# Minibinder design against the Azospirillum head-tail adaptor protein

Target sequence: MIADVETALKTKLAEVVPDWPIRWPNSSWPPGTKLSDASMPVDDDGAPAPAIEAEVVSGRTTATAGPKGKRRAMAFGVCRLYLSVAQGTGTAAITEKADAIADAFRRVTVWIDPATTARLITMDPRADDGVAAYEDGSRFCRMLSIPWDYDFPD

Starting binder, 78 residues: SRGIKFKNEDERELYERMLEASERLFEEMGFSEDEREELLDIVDFYFKEKAPEIIDFGLDDVYDYLKIVFEFYRFVNQ

Structure prediction before any mutation:
Amino acid sequence: MIADVETALKTKLAEVVPDWPIRWPNSSWPPGTKLSDASMPVDDDGAPAPAIEAEVVSGRTTATAGPKGKRRAMAFGVCRLYLSVAQGTGTAAITEKADAIADAFRRVTVWIDPATTARLITMDPRADDGVAAYEDGSRFCRMLSIPWDYDFPD
Amino acid sequence: SRGIKFKNEDERELYERMLEASERLFEEMGFSEDEREELLDIVDFYFKEKAPEIIDFGLDDVYDYLKIVFEFYRFVNQ
Repeated sequence: MIADVETALKTKLAEVVPDWPIRWPNSSWPPGTKLSDASMPVDDDGAPAPAIEAEVVSGRTTATAGPKGKRRAMAFGVCRLYLSVAQGTGTAAITEKADAIADAFRRVTVWIDPATTARLITMDPRADDGVAAYEDGSRFCRMLSIPWDYDFPD
Repeated sequence: SRGIKFKNEDERELYERMLEASERLFEEMGFSEDEREELLDIVDFYFKEKAPEIIDFGLDDVYDYLKIVFEFYRFVNQ
């Protein structure tokens, strides 16, 4: 269940954001990503480059409904995306990226197993106002939350 | 009707059960008018995406199903 959810989100997010590196928990940045000493993406000049760190937060409580033999199970959670850019470069790029991701994940179905009708259904993504982040103060960070409902036959 | 085109009578009847269940949930759970409008859009979305799998749900089962969705909505919007 959680592994299937994470895989589906990884695949969809990679399609939506081909141009910013994404790191998932306990994983390396994509091959070829130039990194700082703090293991964050940098450009050819060593300045902070745009980046996304992702995590899946599961409610883990499965709820069910429906008549015997036709019940649906639903497990809910949130995918959190921490977008960041170089501090002091304004908010246009990070806002445009957050909006693009939100639009792509607003009320969509991401199939996990069409043969069993198992799928993710997303609700409305929500962005925070943004804050200075990371220990050295080098990056401006915004968090985007994507609520998901993993719906499958019980 | 909220502008939804139904494939057949069974889908129209399902949607009517979904709207009736939604009205009960609005009164029981205490949503604002703005929340009710947003939730009706979500109900429309769930109908469009889920009708084949829930077409045989009676009113009580539709109510139980939508209650789970409405509780999730409240959780994520706190």

The site on the head-tail adaptor protein is a surface of strands and adjoining loops. Its nonpolar residues, including Met74, Phe76, Ile121, Met123 and Pro147, are accompanied by charged ones such as Lys70, Arg72, Arg107, Arg119, Asp149 and Asp151. The binder meets this surface with helix 2, helix 3 and the loop between them.

All structures and binding effects described here are predicted by computation, and none is measured. Each step makes one change to the parent sequence, meaning the best design so far, and is compared with it.

1. Phe75Tyr, in helix 3, ranks about the same as the parent sequence. The phenylalanine has no consistent contact with the target, and the tyrosine only grazes target Gly59. The added hydroxyl appears to find no useful partner, and the change is not kept.

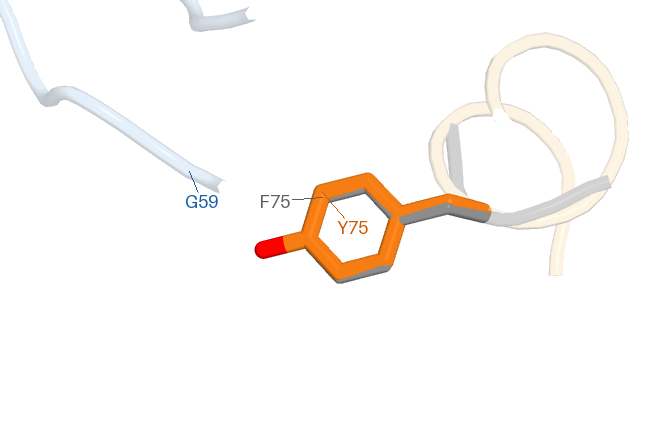
Phe75Tyr near target Gly59, with the old side chain in gray, the new one in orange and the target in blue. Each close-up shows one of several predicted models, with close polar atoms joined by dashes; some don't hold up in repeat predictions, and the text doesn't count them.

2. Phe57Leu, in the connecting loop, ranks worse. The phenylalanine ring lies against target Ala65, Gly66 and Pro67, whereas leucine only just reaches Ala65 and Gly66. Binder Tyr46 also loses its contact with target Ile121. A broad, flat ring probably covers this stretch of small residues better than a branched side chain, and Phe57 stays.

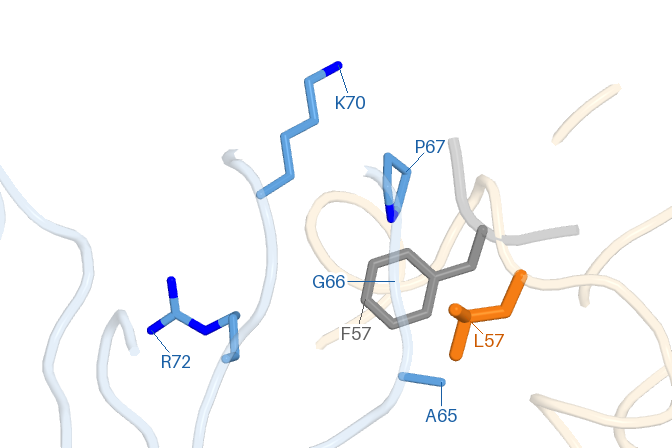
Phe57Leu with target Ala65, Gly66, Pro67, Lys70 and Arg72.

3. Ile42Trp, in helix 2, leaves the ranking essentially unchanged. Isoleucine brushes target Arg107, while the larger tryptophan rests against both Arg107 and Met123. A salt bridge also appears between binder Glu71 and target Arg60. The extra contacts bring no clear predicted benefit, so Ile42 remains.

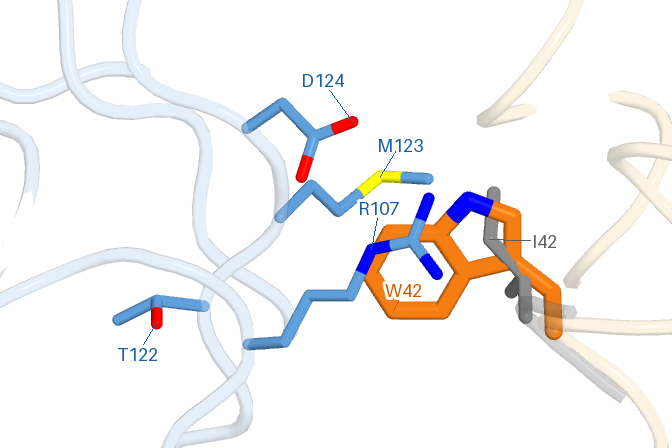
Ile42Trp beside target Arg107, Thr122, Met123 and Asp124.

4. With Asp64Asn in helix 3, the design ranks level with the parent sequence. Both side chains make only glancing contact with target Ala65. The negative charge seems to matter little at this peripheral position, and the change is dropped.

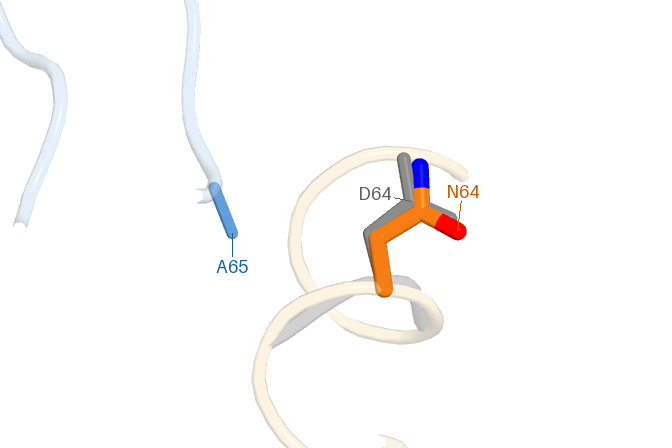
Asp64Asn next to target Ala65.

5. Phe45Ile, in helix 2, ranks worse and is discarded. Phenylalanine spans target Arg107, Val108 and Ile121, but isoleucine keeps only Arg107. The likely cost is the lost cover over the nonpolar Val108 and Ile121, which a new contact between binder Val69 and target Met74 does not offset.

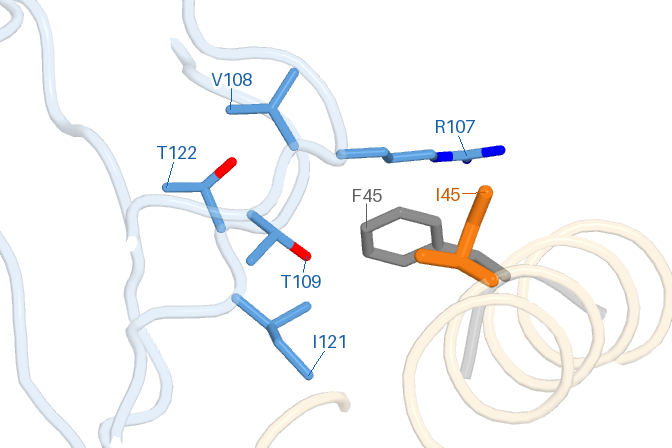
Phe45Ile among target Arg107, Val108, Thr109, Ile121 and Thr122.

6. Tyr73Phe, in helix 3, makes no real difference to the ranking. Tyrosine skims target Met123, and phenylalanine has no stable target contact. Binder Asn77 gains packing and a hydrogen bond with target Arg126, without evident benefit. The hydroxyl looks dispensable, but the parent sequence stands.

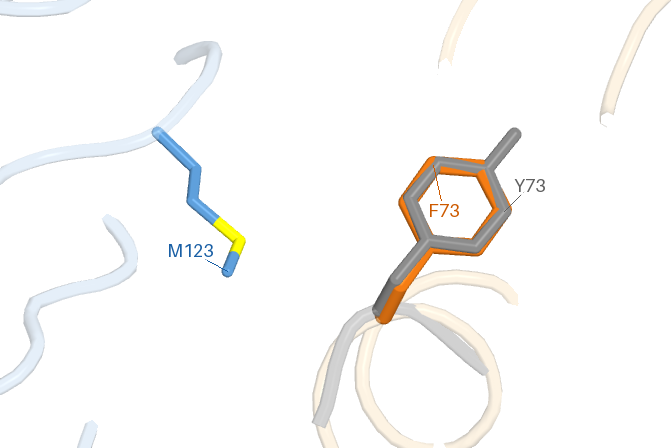
Tyr73Phe near target Met123.

7. The loop change Asp56Trp ranks worse. Aspartate forms a salt bridge with target Lys70, while tryptophan can only lean against that lysine. Salt bridges appear elsewhere, from binder Asp41 to target Arg107 and from binder Lys50 to target Asp149, as some packing against target Thr117 and Arg119 disappears. Losing the charge pair at position 56 plausibly contributes to the decline, and Asp56 is retained.

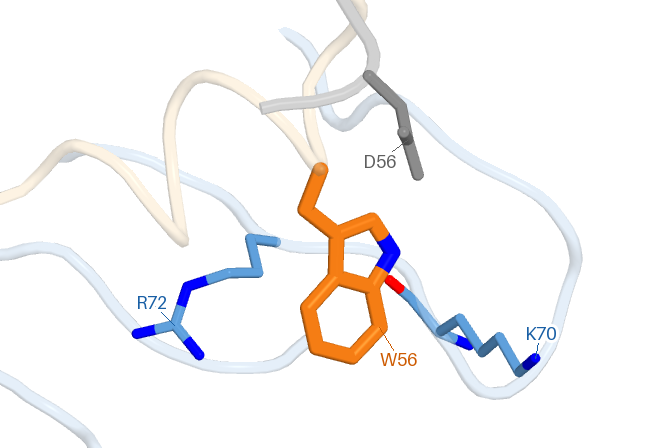
Asp56Trp with target Lys70 and Arg72, the old binder overlaid on the new pose.

8. Tyr73Glu ranks on a par with the parent sequence. Glutamate sits more fully against target Met123 than tyrosine does, and binder Tyr46 also reaches that methionine. Since both phenylalanine and glutamate are tolerated, position 73 seems to contribute little to predicted binding. Tyr73 stays.

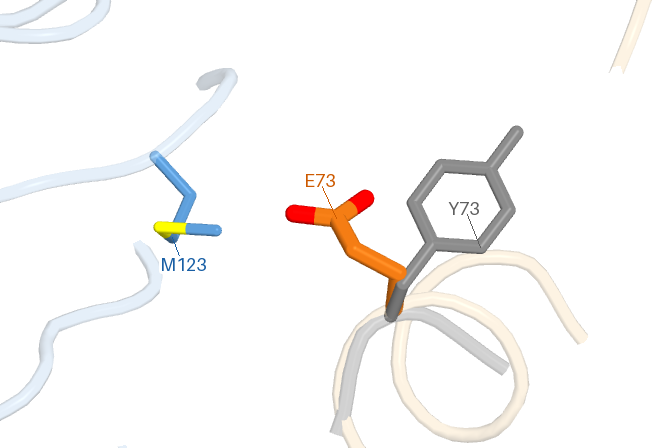
Tyr73Glu beside target Met123.

9. Phe57Gln, in the loop, ranks about the same. The ring's packing along target Ala65, Gly66 and Pro67 gives way to hydrogen bonds with target Thr64 and the Ala65 backbone, plus contact with Arg72. Some helix 2 contacts shift as well. Unlike leucine, glutamine appears to replace the lost packing with polar interactions of similar worth, though the change is not carried forward.

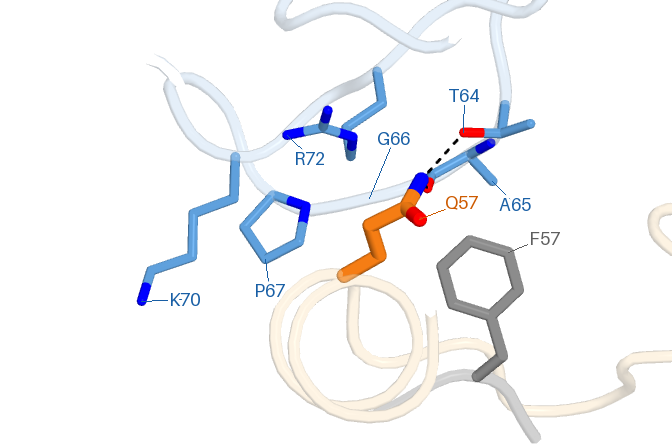
Phe57Gln with target Thr64 to Pro67, Lys70 and Arg72, the old binder overlaid on the new pose.

10. Val76Ala, near the end of helix 3, ranks better. Valine contacts target Pro147, whereas the smaller alanine meets both Pro147 and Met123. Binder Ile42, Glu71 and Phe72 gain contacts with target Met123, Phe76 and Asp149, respectively, although binder Ile68 leaves target Phe76. Alanine favors helices and lacks valine's branching, so it may let the helix settle closer to the strands. This design becomes the parent sequence.

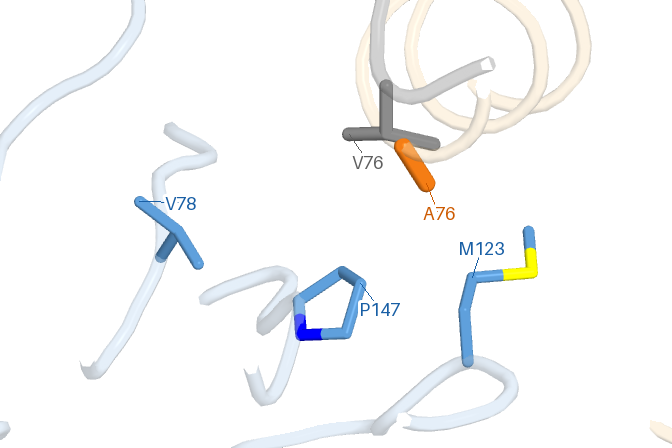
Val76Ala with target Val78, Met123 and Pro147.

11. Phe75Thr, in helix 3, ranks worse than the new parent sequence. With Ala76 in place, binder Phe75 lies against target Gly59, Phe76, Gly77 and Val78, a patch it does not steadily engage in the starting design. Threonine holds none of these contacts, probably because it is too short, and the change is rejected.

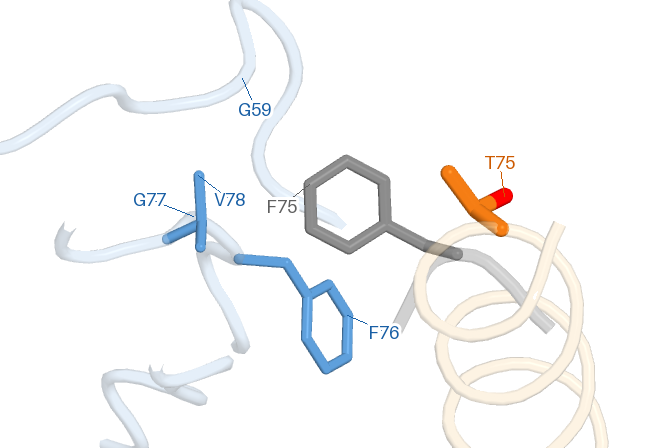
Phe75Thr facing target Gly59, Phe76, Gly77 and Val78.

12. With Asp56Tyr in the loop, the design ranks worse. Tyrosine touches target Pro67 and Lys70 and hydrogen-bonds to the Lys70 backbone, but gives up aspartate's salt bridge to that lysine. Binder Glu38 also loses its salt bridge to target Arg107. Together with Asp56Trp, this suggests that charge pairing is worth more here than aromatic surface, and Asp56 stays.

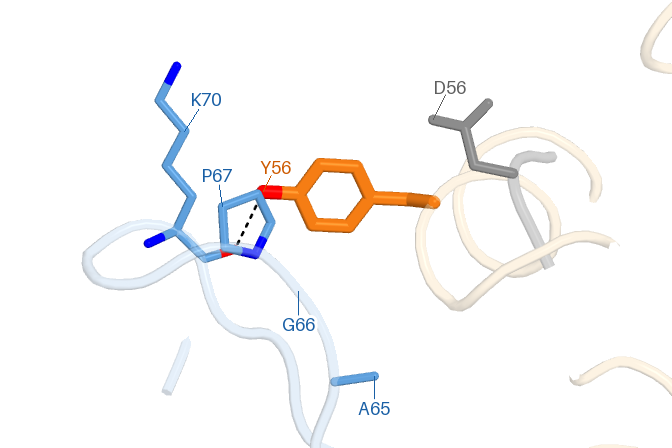
Asp56Tyr with target Ala65, Gly66, Pro67 and Lys70, the old binder overlaid on the new pose.

13. Phe57Thr ranks worse and is not kept. In place of the ring's close fit along target Ala65, Gly66 and Pro67, threonine makes only faint contact with these residues and Thr64. Like leucine, it seems to offer neither the breadth of phenylalanine nor the hydrogen-bonding reach of glutamine.

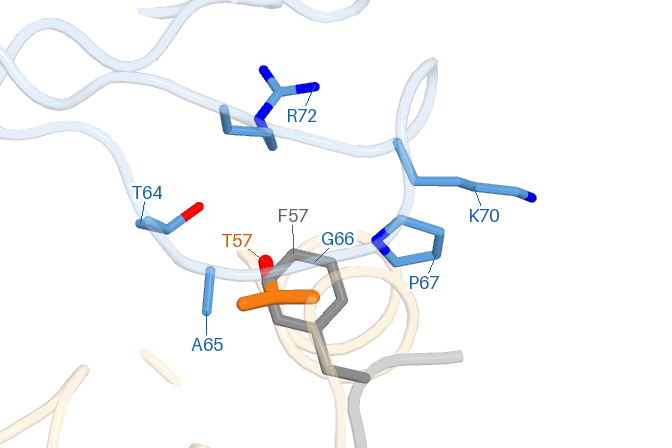
Phe57Thr alongside target Thr64 to Pro67, Lys70 and Arg72.

14. Phe75Leu, in helix 3, ranks worse. Leucine makes no lasting contact with the target patch of Gly59, Phe76, Gly77 and Val78 that the ring covers. As with threonine, binder Glu71 and Phe72 lose their respective contacts with target Phe76 and Asp149. Being hydrophobic is apparently not enough without the ring's size and shape, so Phe75 remains.

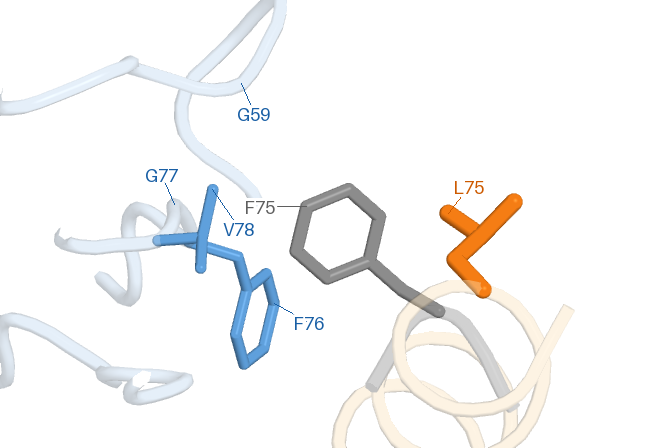
Phe75Leu facing target Gly59, Phe76, Gly77 and Val78.

15. The ranking holds roughly steady with Glu53Gln in helix 2. Glutamine preserves the packing against target Arg72 and Thr117, and a hydrogen bond to target Arg119 replaces the salt bridge. A polar side chain of this length seems sufficient even without the charge. The parent sequence keeps Glu53.

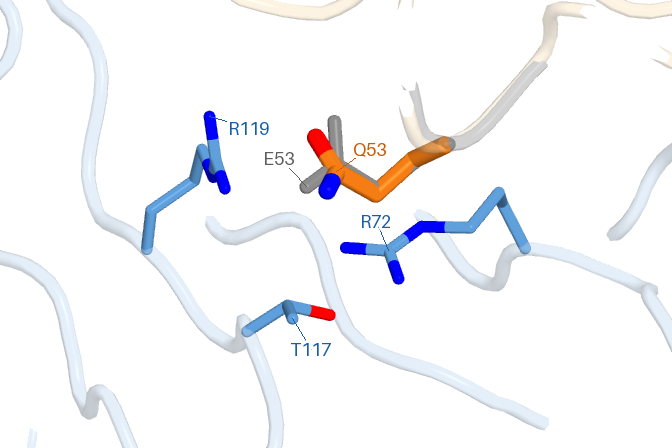
Glu53Gln with target Arg72, Thr117 and Arg119.

16. Tyr65Phe, in helix 3, ranks about the same. Tyrosine rests on target Ala65, Arg72 and Met74 and hydrogen-bonds to Asp151, while phenylalanine retains only Met74. The contacts do not explain why these losses cost so little. Tyr65 is left in place.

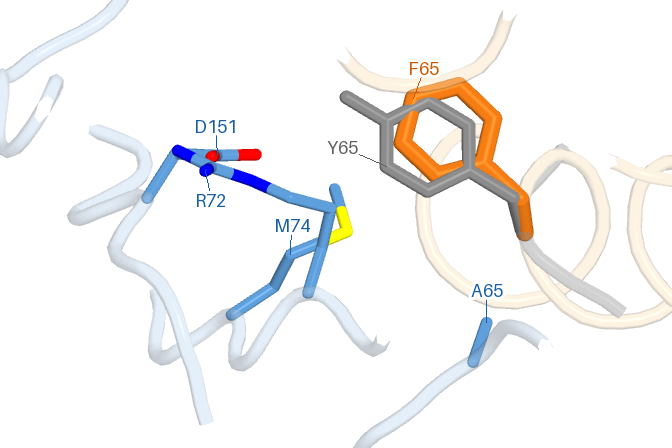
Tyr65Phe among target Ala65, Arg72, Met74 and Asp151.

17. Phe72Asn, in helix 3, ranks far worse. The phenylalanine nestles among target Phe76, Met123, Pro147, Trp148 and Asp149, and asparagine reaches only Phe76. A small polar amide is a poor match for this mostly nonpolar surface, and the size of the drop suggests that the ring is a main anchor. The change is discarded.

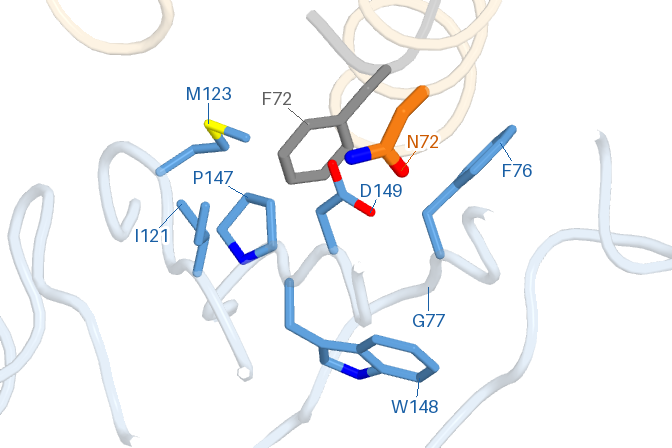
Phe72Asn with target Phe76, Gly77, Ile121, Met123 and Pro147 to Asp149.

18. Lys50Ile, in helix 2, ranks better. Lysine lies against target Arg119, Ile121 and Asp151 and forms a salt bridge with the aspartate, but its positive charge sits close to target Arg72 and Arg119. Isoleucine simply rests against Arg119. Elsewhere, binder Ile42 gains contact with target Arg107, and binder Glu49 loses a backbone hydrogen bond with target Arg119. Relief of charge repulsion probably outweighs the lost interactions, and the change joins Val76Ala in the parent sequence.

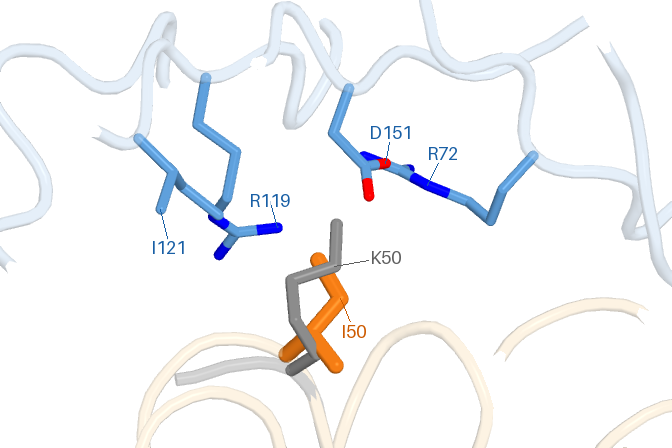
Lys50Ile with target Arg72, Arg119, Ile121 and Asp151.

19. Glu49Ile, in helix 2, ranks level with the parent sequence. Glutamate's hydrogen bond to target Thr109 is exchanged for packing against target Ile121 and a backbone hydrogen bond with Arg119. The gains and losses appear to balance, and the change is not adopted.

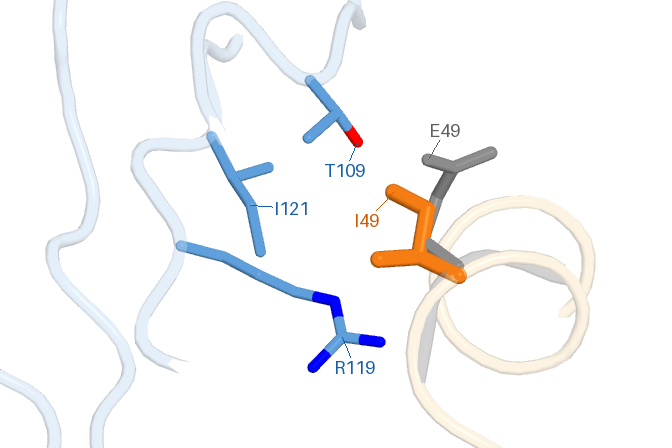
Glu49Ile near target Thr109, Arg119 and Ile121.

The best design carries Val76Ala and Lys50Ile. It ranks far better than the starting binder, and its interface is predicted with confidence.

Final sequence: SRGIKFKNEDERELYERMLEASERLFEEMGFSEDEREELLDIVDFYFKEIAPEIIDFGLDDVYDYLKIVFEFYRFANQ

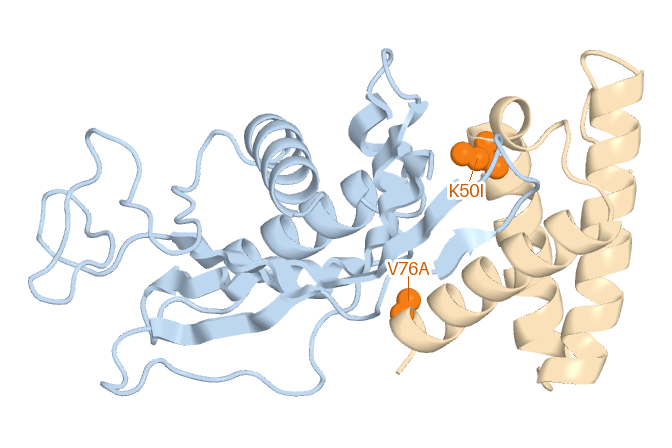
The whole final complex, with the target in pale blue, the binder in pale orange and the side chains changed by Lys50Ile and Val76Ala as orange spheres.

Against this target, the predictions favor an interface carried by aromatic rings. Binder Phe72 appears the most important, covering the target surface around Phe76, Met123, Pro147 and Trp148. Binder Phe45 covers target Val108 and Ile121, and binder Phe75, once Ala76 is present, covers the patch around target Gly59 and Gly77. Every smaller side chain tried at these positions ranks worse. At binder position 76, by contrast, the small alanine is preferred to valine.

In the binder's loop, the predictions favor an acidic residue at position 56, paired with target Lys70, over a bulky aromatic one. Position 57 does best with a side chain that engages the target near Ala65, through either phenylalanine's packing or glutamine's hydrogen bonds, while leucine and threonine fall short. At binder position 50, uncharged isoleucine is preferred to lysine, which suggests avoiding positive charge near target Arg72 and Arg119 even when a salt bridge is available.

Binder positions 42, 49, 53, 64, 65 and 73 tolerate the changes tried, and added contacts alone do not reliably improve the ranking. The favored design keeps its rings and its acidic loop residue, with a small side chain at position 76 and a neutral one at position 50.